# Designing a nanobody against a YlxR domain-containing protein

The target is a YlxR domain-containing protein from Desulfitobacteriaceae: MKTKKIPMRMCLGCQEMKPKKELLRIVKVQDDVLEFDETSKKNGRGAYLCKDQACLEKAVKQRKFQKILGLDPSEEVLGKLGKQCDLP

The starting nanobody, numbered sequentially along its chain, is: QVQLVESGGGLVQPGGSLRLSCAASGFTVRDHMMIWVRQAPGKGPEWIAYIVDGYSVIRDDSTKGRFTISRDNAKNTLYLQMTSLKPEDTALYYCARAVSRKRGYGYRGPGTQVTVSS

In silico complex, binder last:
Amino acid sequence: MKTKKIPMRMCLGCQEMKPKKELLRIVKVQDDVLEFDETSKKNGRGAYLCKDQACLEKAVKQRKFQKILGLDPSEEVLGKLGKQCDLP
Amino acid sequence: QVQLVESGGGLVQPGGSLRLSCAASGFTVRDHMMIWVRQAPGKGPEWIAYIVDGYSVIRDDSTKGRFTISRDNAKNTLYLQMTSLKPEDTALYYCARAVSRKRGYGYRGPGTQVTVSS
Repeated sequence: MKTKKIPMRMCLGCQEMKPKKELLRIVKVQDDVLEFDETSKKNGRGAYLCKDQACLEKAVKQRKFQKILGLDPSEEVLGKLGKQCDLP
Repeated sequence: QVQLVESGGGLVQPGGSLRLSCAASGFTVRDHMMIWVRQAPGKGPEWIAYIVDGYSVIRDDSTKGRFTISRDNAKNTLYLQMTSLKPEDTALYYCARAVSRKRGYGYRGPGTQVTVSS
């Protein structure tokens, strides 16, 4: 029957496959709105990001949110994502 | 060699304003995600704001609406404009270039002290 597998997703920043549970999820919930999906339960197309300042920086600089989800994030969404990235 | 030097701190009364500067050398500020961090006595460091490309983001809710991060690319300098200052804003403020977990501590300045007191 089904084997139990750990869901893997690609990080927008480093482009490496990581366990889904280790990633932040950003979802397009309407044609014009991106949201940080803290629970991973929001409906919509999602993209994923490591909880790492370098990955956040790379995703923004390379406009990966626009390329994958069709929208650049708001400063509010970036603020929420930043809260999830610890200082080392 | 990378260097960051903060200035503009000092003693200010509650409700006052200050503009902190962070002069960078050895790299171009525009090309990097730059952050402001503060550390109050007896507390750990607190990442309060960052700037990357055209985004200026206040990360901390308690300073939202009161603090603004900006930069001047011609002067290779990062700024933190602070208004409506409160005693709980008293801290050592420093700028840093965003760090990866792989690199550990990145490049930061020695900081500038902000003290908000009557």

All structures here are computed, and every effect on binding is predicted from them rather than measured.

Variant 1. Ile58Pro, in the binder's CDR2 loop, improves predicted binding. The isoleucine has no stable partner, while the proline grazes target Glu75. In the binder's framework, Trp47 trades contact with target Gln53 for Lys83, and Val37 and Pro45 lose target Leu87. Proline restricts the backbone, so it may help by steadying CDR2. This variant becomes the baseline.

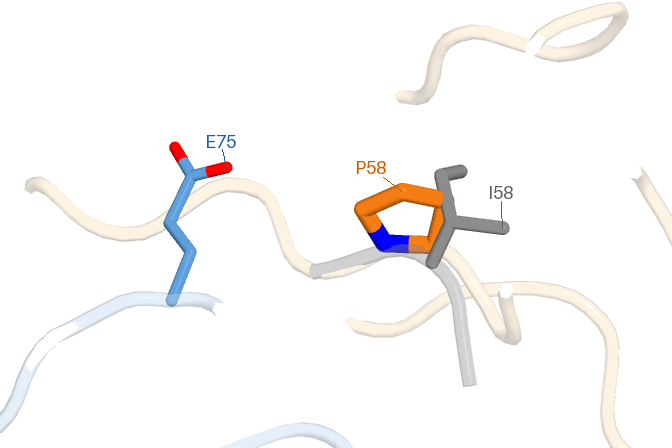
Ile58Pro near target Glu75, with the old side chain gray, the new one orange and target residues blue. In every panel, a dashed line is a polar contact in that particular model; a bond that most other predictions lack is treated as absent in the text.

Variant 2. Met33Tyr and Ile35Leu, both in CDR1, make predicted binding much weaker. In the baseline, Met33 lies against target Glu57 and Leu87 and makes a backbone hydrogen bond to Glu57, while Ile35 brushes target Gln53, Leu87 and Pro88. The variant cannot be placed reliably. A rigid ring may fit poorly where flexible methionine sits, but neither change is tested alone, and both are dropped.

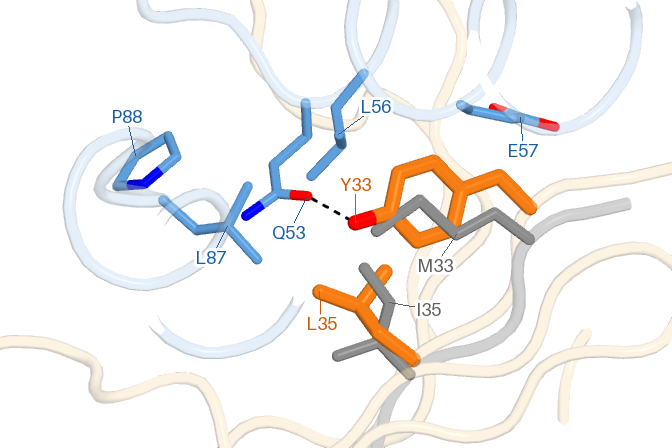
Met33Tyr and Ile35Leu with target Gln53, Leu56, Glu57, Leu87 and Pro88.

Variant 3. With Asp53Leu in CDR2, the modelled interaction gets far weaker. The aspartate rests against target Lys61, whereas the leucine variant has no dependable arrangement on the target. A larger, greasy side chain may be a poor neighbor for that charged lysine. The baseline stands.

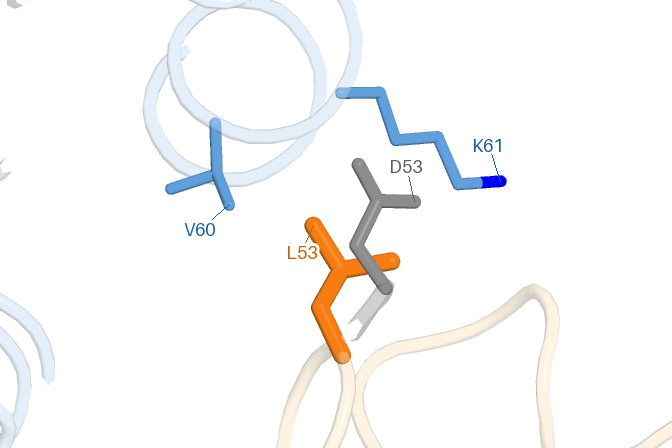
Asp53Leu beside target Val60 and Lys61.

Variant 4. Pairing Ile35Val in CDR1 with Ser100Asn in CDR3 greatly reduces predicted binding. Both original residues touch the target only lightly, Ile35 at target Gln53, Leu87 and Pro88, and Ser100 at target Ala54. Such faint contacts do not explain why no reliable complex emerges. Neither change is kept.

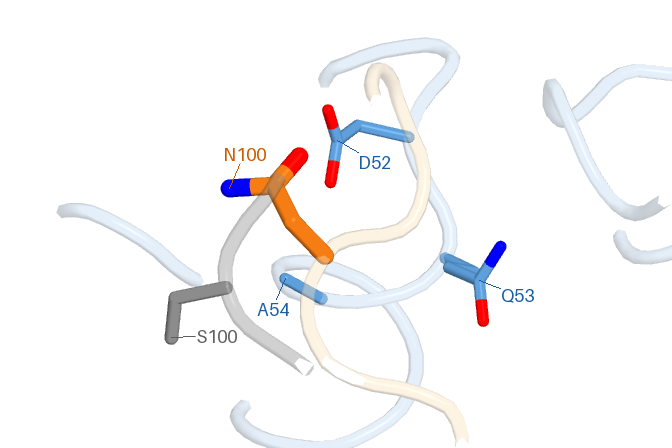
Ser100Asn overlaid on the earlier pose, near target Asp52, Gln53 and Ala54.

Variant 5. Predicted binding is much weaker with Arg59Pro in CDR2 and Lys102Arg in CDR3, so the baseline holds. Binder Arg59 just reaches target Lys83, and binder Lys102 sits near the similarly charged target Lys18. Arginine at 102 would preserve that repulsion, and proline at 59 could distort the backbone, but the variant's placement is too uncertain to check either idea.

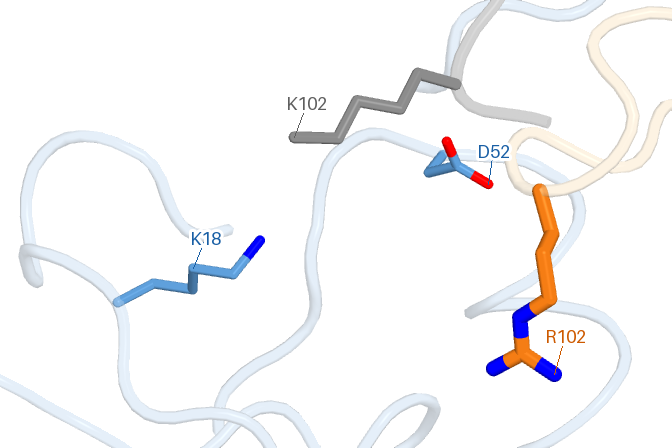
Lys102Arg overlaid on the earlier pose, near target Lys18 and Asp52.

Variant 6. Ala98Arg in CDR3 sharply reduces predicted binding and is discarded. Alanine's methyl group sits against target Gln53. No trustworthy complex is found with arginine, which suggests that this spot has little tolerance for a long, charged side chain.

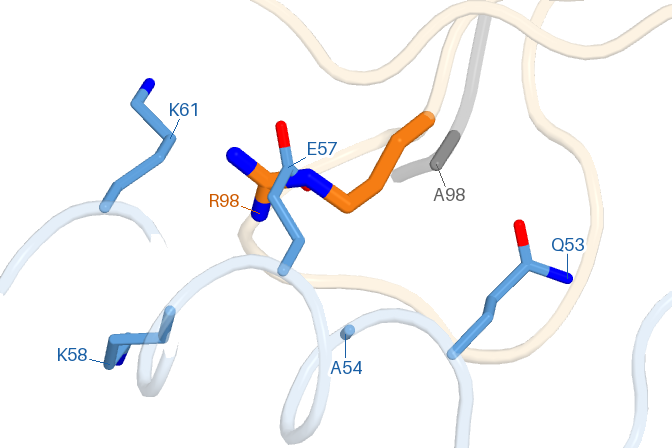
Ala98Arg overlaid on the earlier pose, with target Gln53, Ala54, Glu57, Lys58 and Lys61.

Variant 7. Tyr55Arg in CDR2 weakens the modelled interaction. The tyrosine covers target Val60 and Leu78 and hydrogen-bonds to the backbone of target Pro73. Arginine keeps that bond but loses both hydrophobic contacts, suggesting that the ring's packing is what matters. Elsewhere, binder Pro45 and Trp47 gain contacts with target Leu87 and Gly79, respectively, while binder Arg59 comes near the like charge of target Lys83. Tyrosine stays.

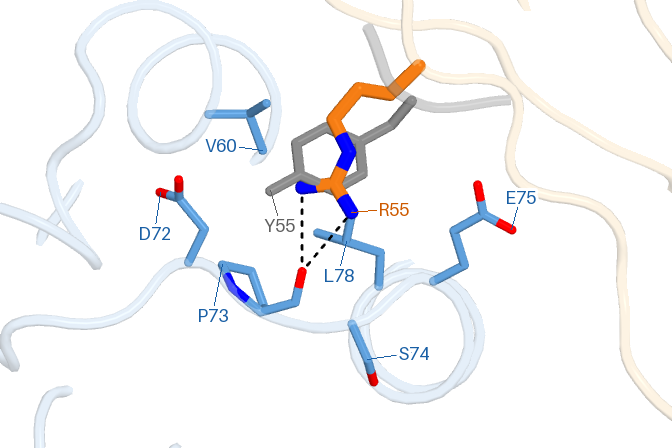
Tyr55Arg among target Val60, Asp72, Pro73, Ser74, Glu75 and Leu78.

Variant 8. Arg59Asp in CDR2 and Ala98Asn in CDR3 leave predicted binding far weaker, and both are set aside. An aspartate might seem suited to nearby target Lys83, but there is no reliable structure to show a pairing. Asparagine, like arginine before it, may crowd target Gln53 where alanine fits, though this pair cannot isolate that effect.

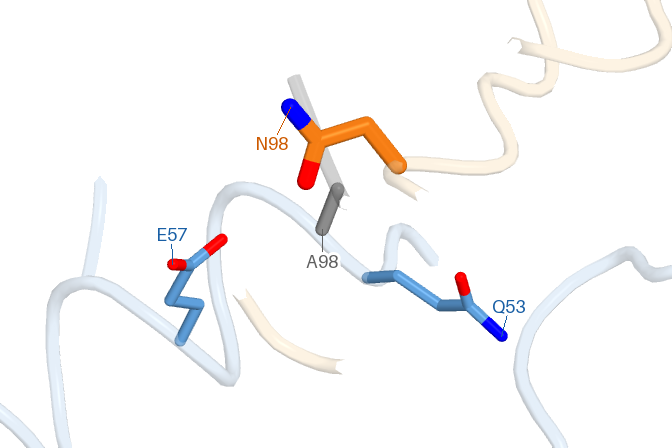
Ala98Asn with target Gln53 and Glu57.

Variant 9. Asp53Leu returns alongside Val99Ala in CDR3, and predicted binding is greatly reduced. The binder shifts on the target. Its position 53 loses target Lys61, its position 99 loses light contact with target Gln53 and Ala54, and neither finds a lasting new partner. Since Asp53Leu is damaging alone, this says little about Val99Ala. The baseline is retained.

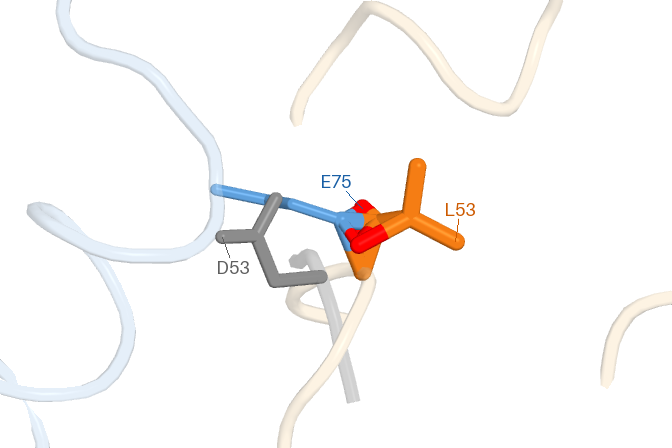
Asp53Leu near target Glu75, with the old binder overlaid on the new pose.

Variant 10. The modelled interaction gets much weaker with Lys102Tyr in CDR3. Removing a positive charge near target Lys18 ought to ease repulsion, yet the variant has no convincing placement. The baseline's contacts do not account for this result, and lysine remains.

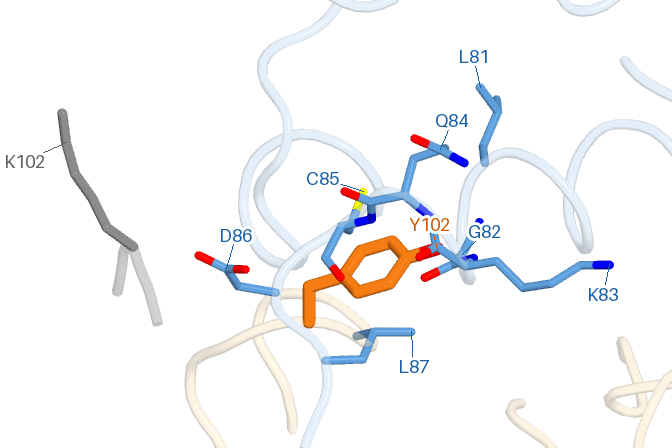
Lys102Tyr overlaid on the earlier pose, with target residues Leu81 through Leu87.

Variant 11. Predicted binding is stronger with Gly104Arg in CDR3. Neither glycine nor arginine makes a persistent contact with the target, so the contacts offer no explanation. Replacing a flexible glycine might influence the loop's shape indirectly. Arg104 joins Pro58 in the baseline.

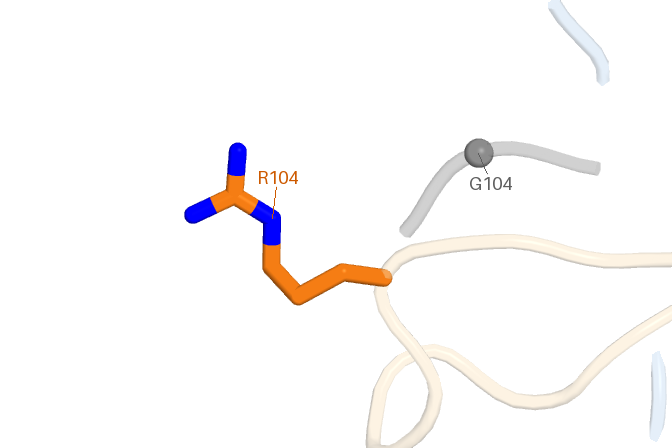
Gly104Arg, with the old binder overlaid on the new pose and no target residue close enough to draw.

Variant 12. Asp31Lys in CDR1 and Asp53Ile in CDR2 together make predicted binding far weaker. Both aspartates meet target Lys61, Asp31 through a backbone hydrogen bond and Asp53 through packing. The changes remove two negative charges around that lysine and add a positive one, a plausible penalty, although the new geometry is uncertain. Neither is carried forward.

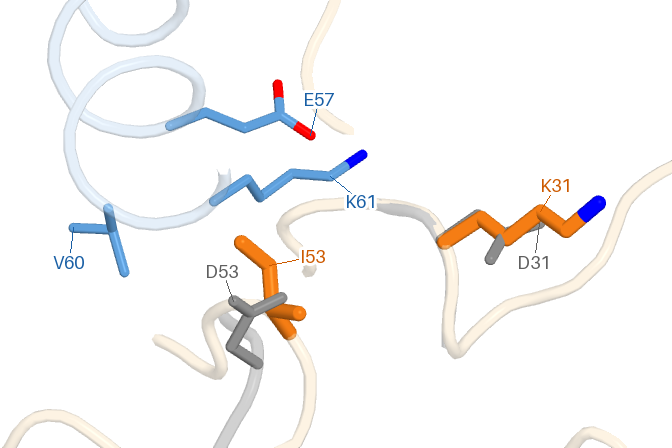
Asp31Lys and Asp53Ile overlaid on the earlier pose, near target Glu57, Val60 and Lys61.

Variant 13. Arg30Ser in CDR1 and Asp53Gly in CDR2 together improve predicted binding. Binder position 30 has no stable target contact before or after, and glycine gives up the aspartate's contact with target Lys61. That contact is evidently dispensable here, so the earlier trouble at position 53 may reflect hydrophobic bulk more than lost charge. Neither change can be credited alone, and both enter the baseline.

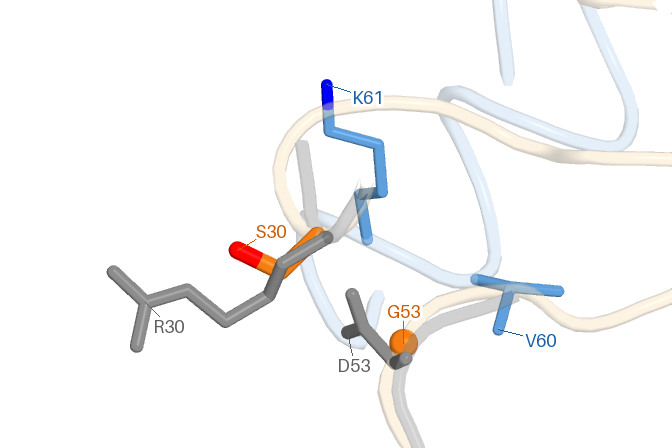
Arg30Ser and Asp53Gly with target Val60 and Lys61.

Variant 14. Tyr55His in CDR2 greatly weakens the modelled interaction. Tyrosine spans target Val60 and Leu78, but the smaller, more polar histidine reaches only Leu78. A new contact between binder Arg101 and target Asp52 does not compensate. As with arginine at position 55, reduced hydrophobic coverage is a likely cause, and tyrosine is kept.

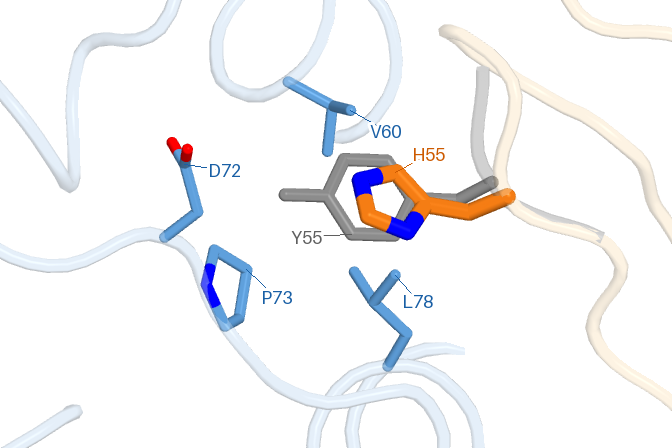
Tyr55His with target Val60, Asp72, Pro73 and Leu78.

Variant 15. With Arg101Ile in CDR3, predicted binding is sharply reduced. The arginine lies near the positive charge of target Lys18, and the isoleucine variant cannot be positioned with confidence. As at binder position 102, removing an apparent repulsion fails to help, for reasons the contacts do not reveal. Arginine stays.

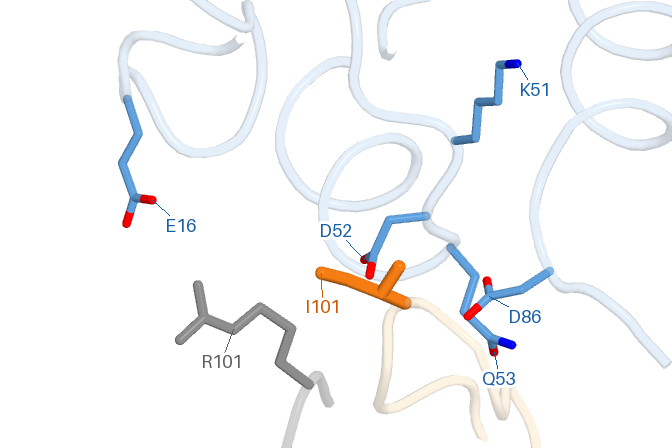
Arg101Ile overlaid on the earlier pose, with target Glu16, Lys51, Asp52, Gln53 and Asp86.

Variant 16. Combining Asp31Tyr in CDR1 with Pro58Tyr in CDR2 gives much weaker predicted binding. In the baseline, Asp31 makes its backbone hydrogen bond to target Lys61, and Pro58 now rests against target Glu75. No dependable complex forms in the model. Added bulk or the loss of proline's rigidity could be responsible, and both changes are dropped.

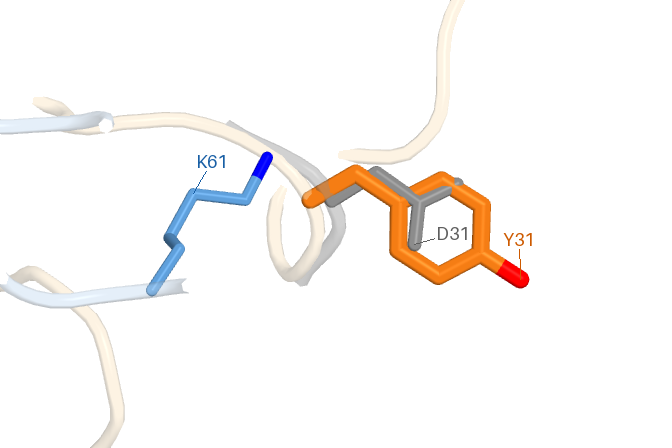
Asp31Tyr beside target Lys61.

Variant 17. The modelled interaction gets far weaker with Met33Lys in CDR1 and Tyr50Leu in CDR2. Binder Tyr50 nestles among target Leu56, Leu78 and Leu87 and hydrogen-bonds to the Leu78 backbone, while binder Met33 contacts target Glu57 and Leu87. The variant's placement is unresolved, but leucine lacks tyrosine's reach and hydroxyl, and lysine would bring charge to the edge of a hydrophobic patch. Either could hurt, and the baseline holds.

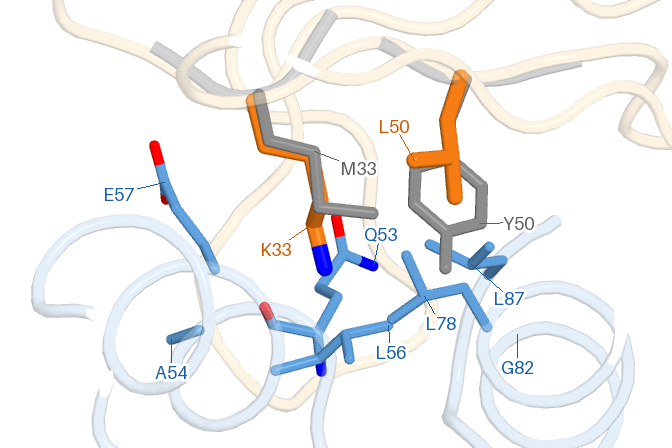
Met33Lys and Tyr50Leu overlaid on the earlier pose, with target residues including Leu56, Glu57, Leu78 and Leu87.

Variant 18. Val57Ala in CDR2 greatly reduces predicted binding. Alanine still touches target Leu78, as valine does, but binder Val37 and Pro45 lose their packing against target Pro88, and binder Trp47 loses its backbone hydrogen bond to it. Binder Tyr55 gains packing and a hydrogen bond with target Asp72, and binder Arg59 meets target Lys83. Valine's extra bulk may hold the binder at an angle that lets the framework reach the target's tail. Valine is retained.

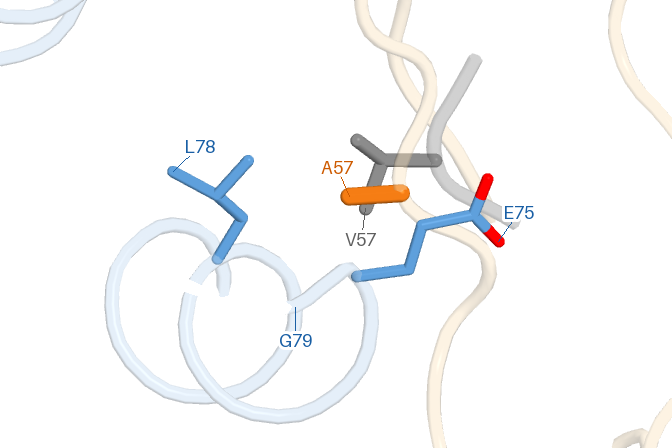
Val57Ala with target Glu75, Leu78 and Gly79.

The best design is variant 13, which carries Arg30Ser, Asp53Gly, Ile58Pro and Gly104Arg. Its predicted binding is far stronger than the starting nanobody's, and its interface is modelled with confidence.

Its sequence is: QVQLVESGGGLVQPGGSLRLSCAASGFTVSDHMMIWVRQAPGKGPEWIAYIVGGYSVPRDDSTKGRFTISRDNAKNTLYLQMTSLKPEDTALYYCARAVSRKRRYGYRGPGTQVTVSS

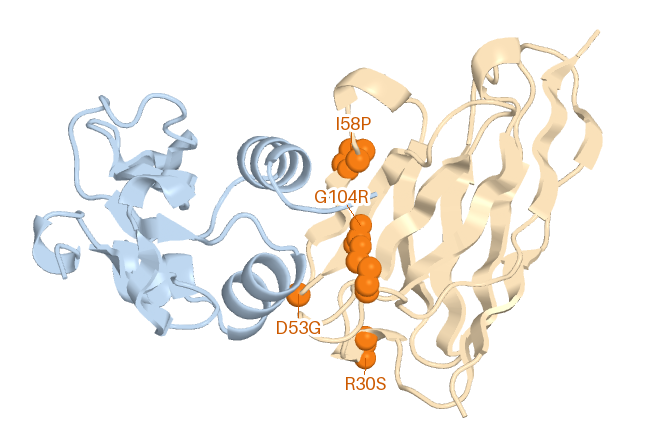
The final complex, with the target pale blue, the binder pale orange and side chains that differ from the start as orange spheres.

The predictions favor a binder that covers this target's hydrophobic surface with substantial CDR2 side chains: Tyr55 across target Val60 and Leu78, Val57 on target Leu78, and Tyr50, tested only in a pair, among the target's leucines. Binder Met33 and Val52 extend the packing to target Glu57. In the framework, Val37, Pro45 and Trp47 hold the target's tail at Pro88, and Asp61 forms a salt bridge with target Lys83, though these positions and Val52 are untested.

Around this core, the predictions favor proline at binder position 58, small alanine at 98, arginine at 104, and glycine at 53 paired with serine at 30. They argue against hydrophobic bulk at 53, larger residues at 98, arginine or histidine at 55, and trimming Val57. They also favor keeping binder Arg101 and Lys102 over the uncharged replacements tried, despite the nearby positive charge of target Lys18.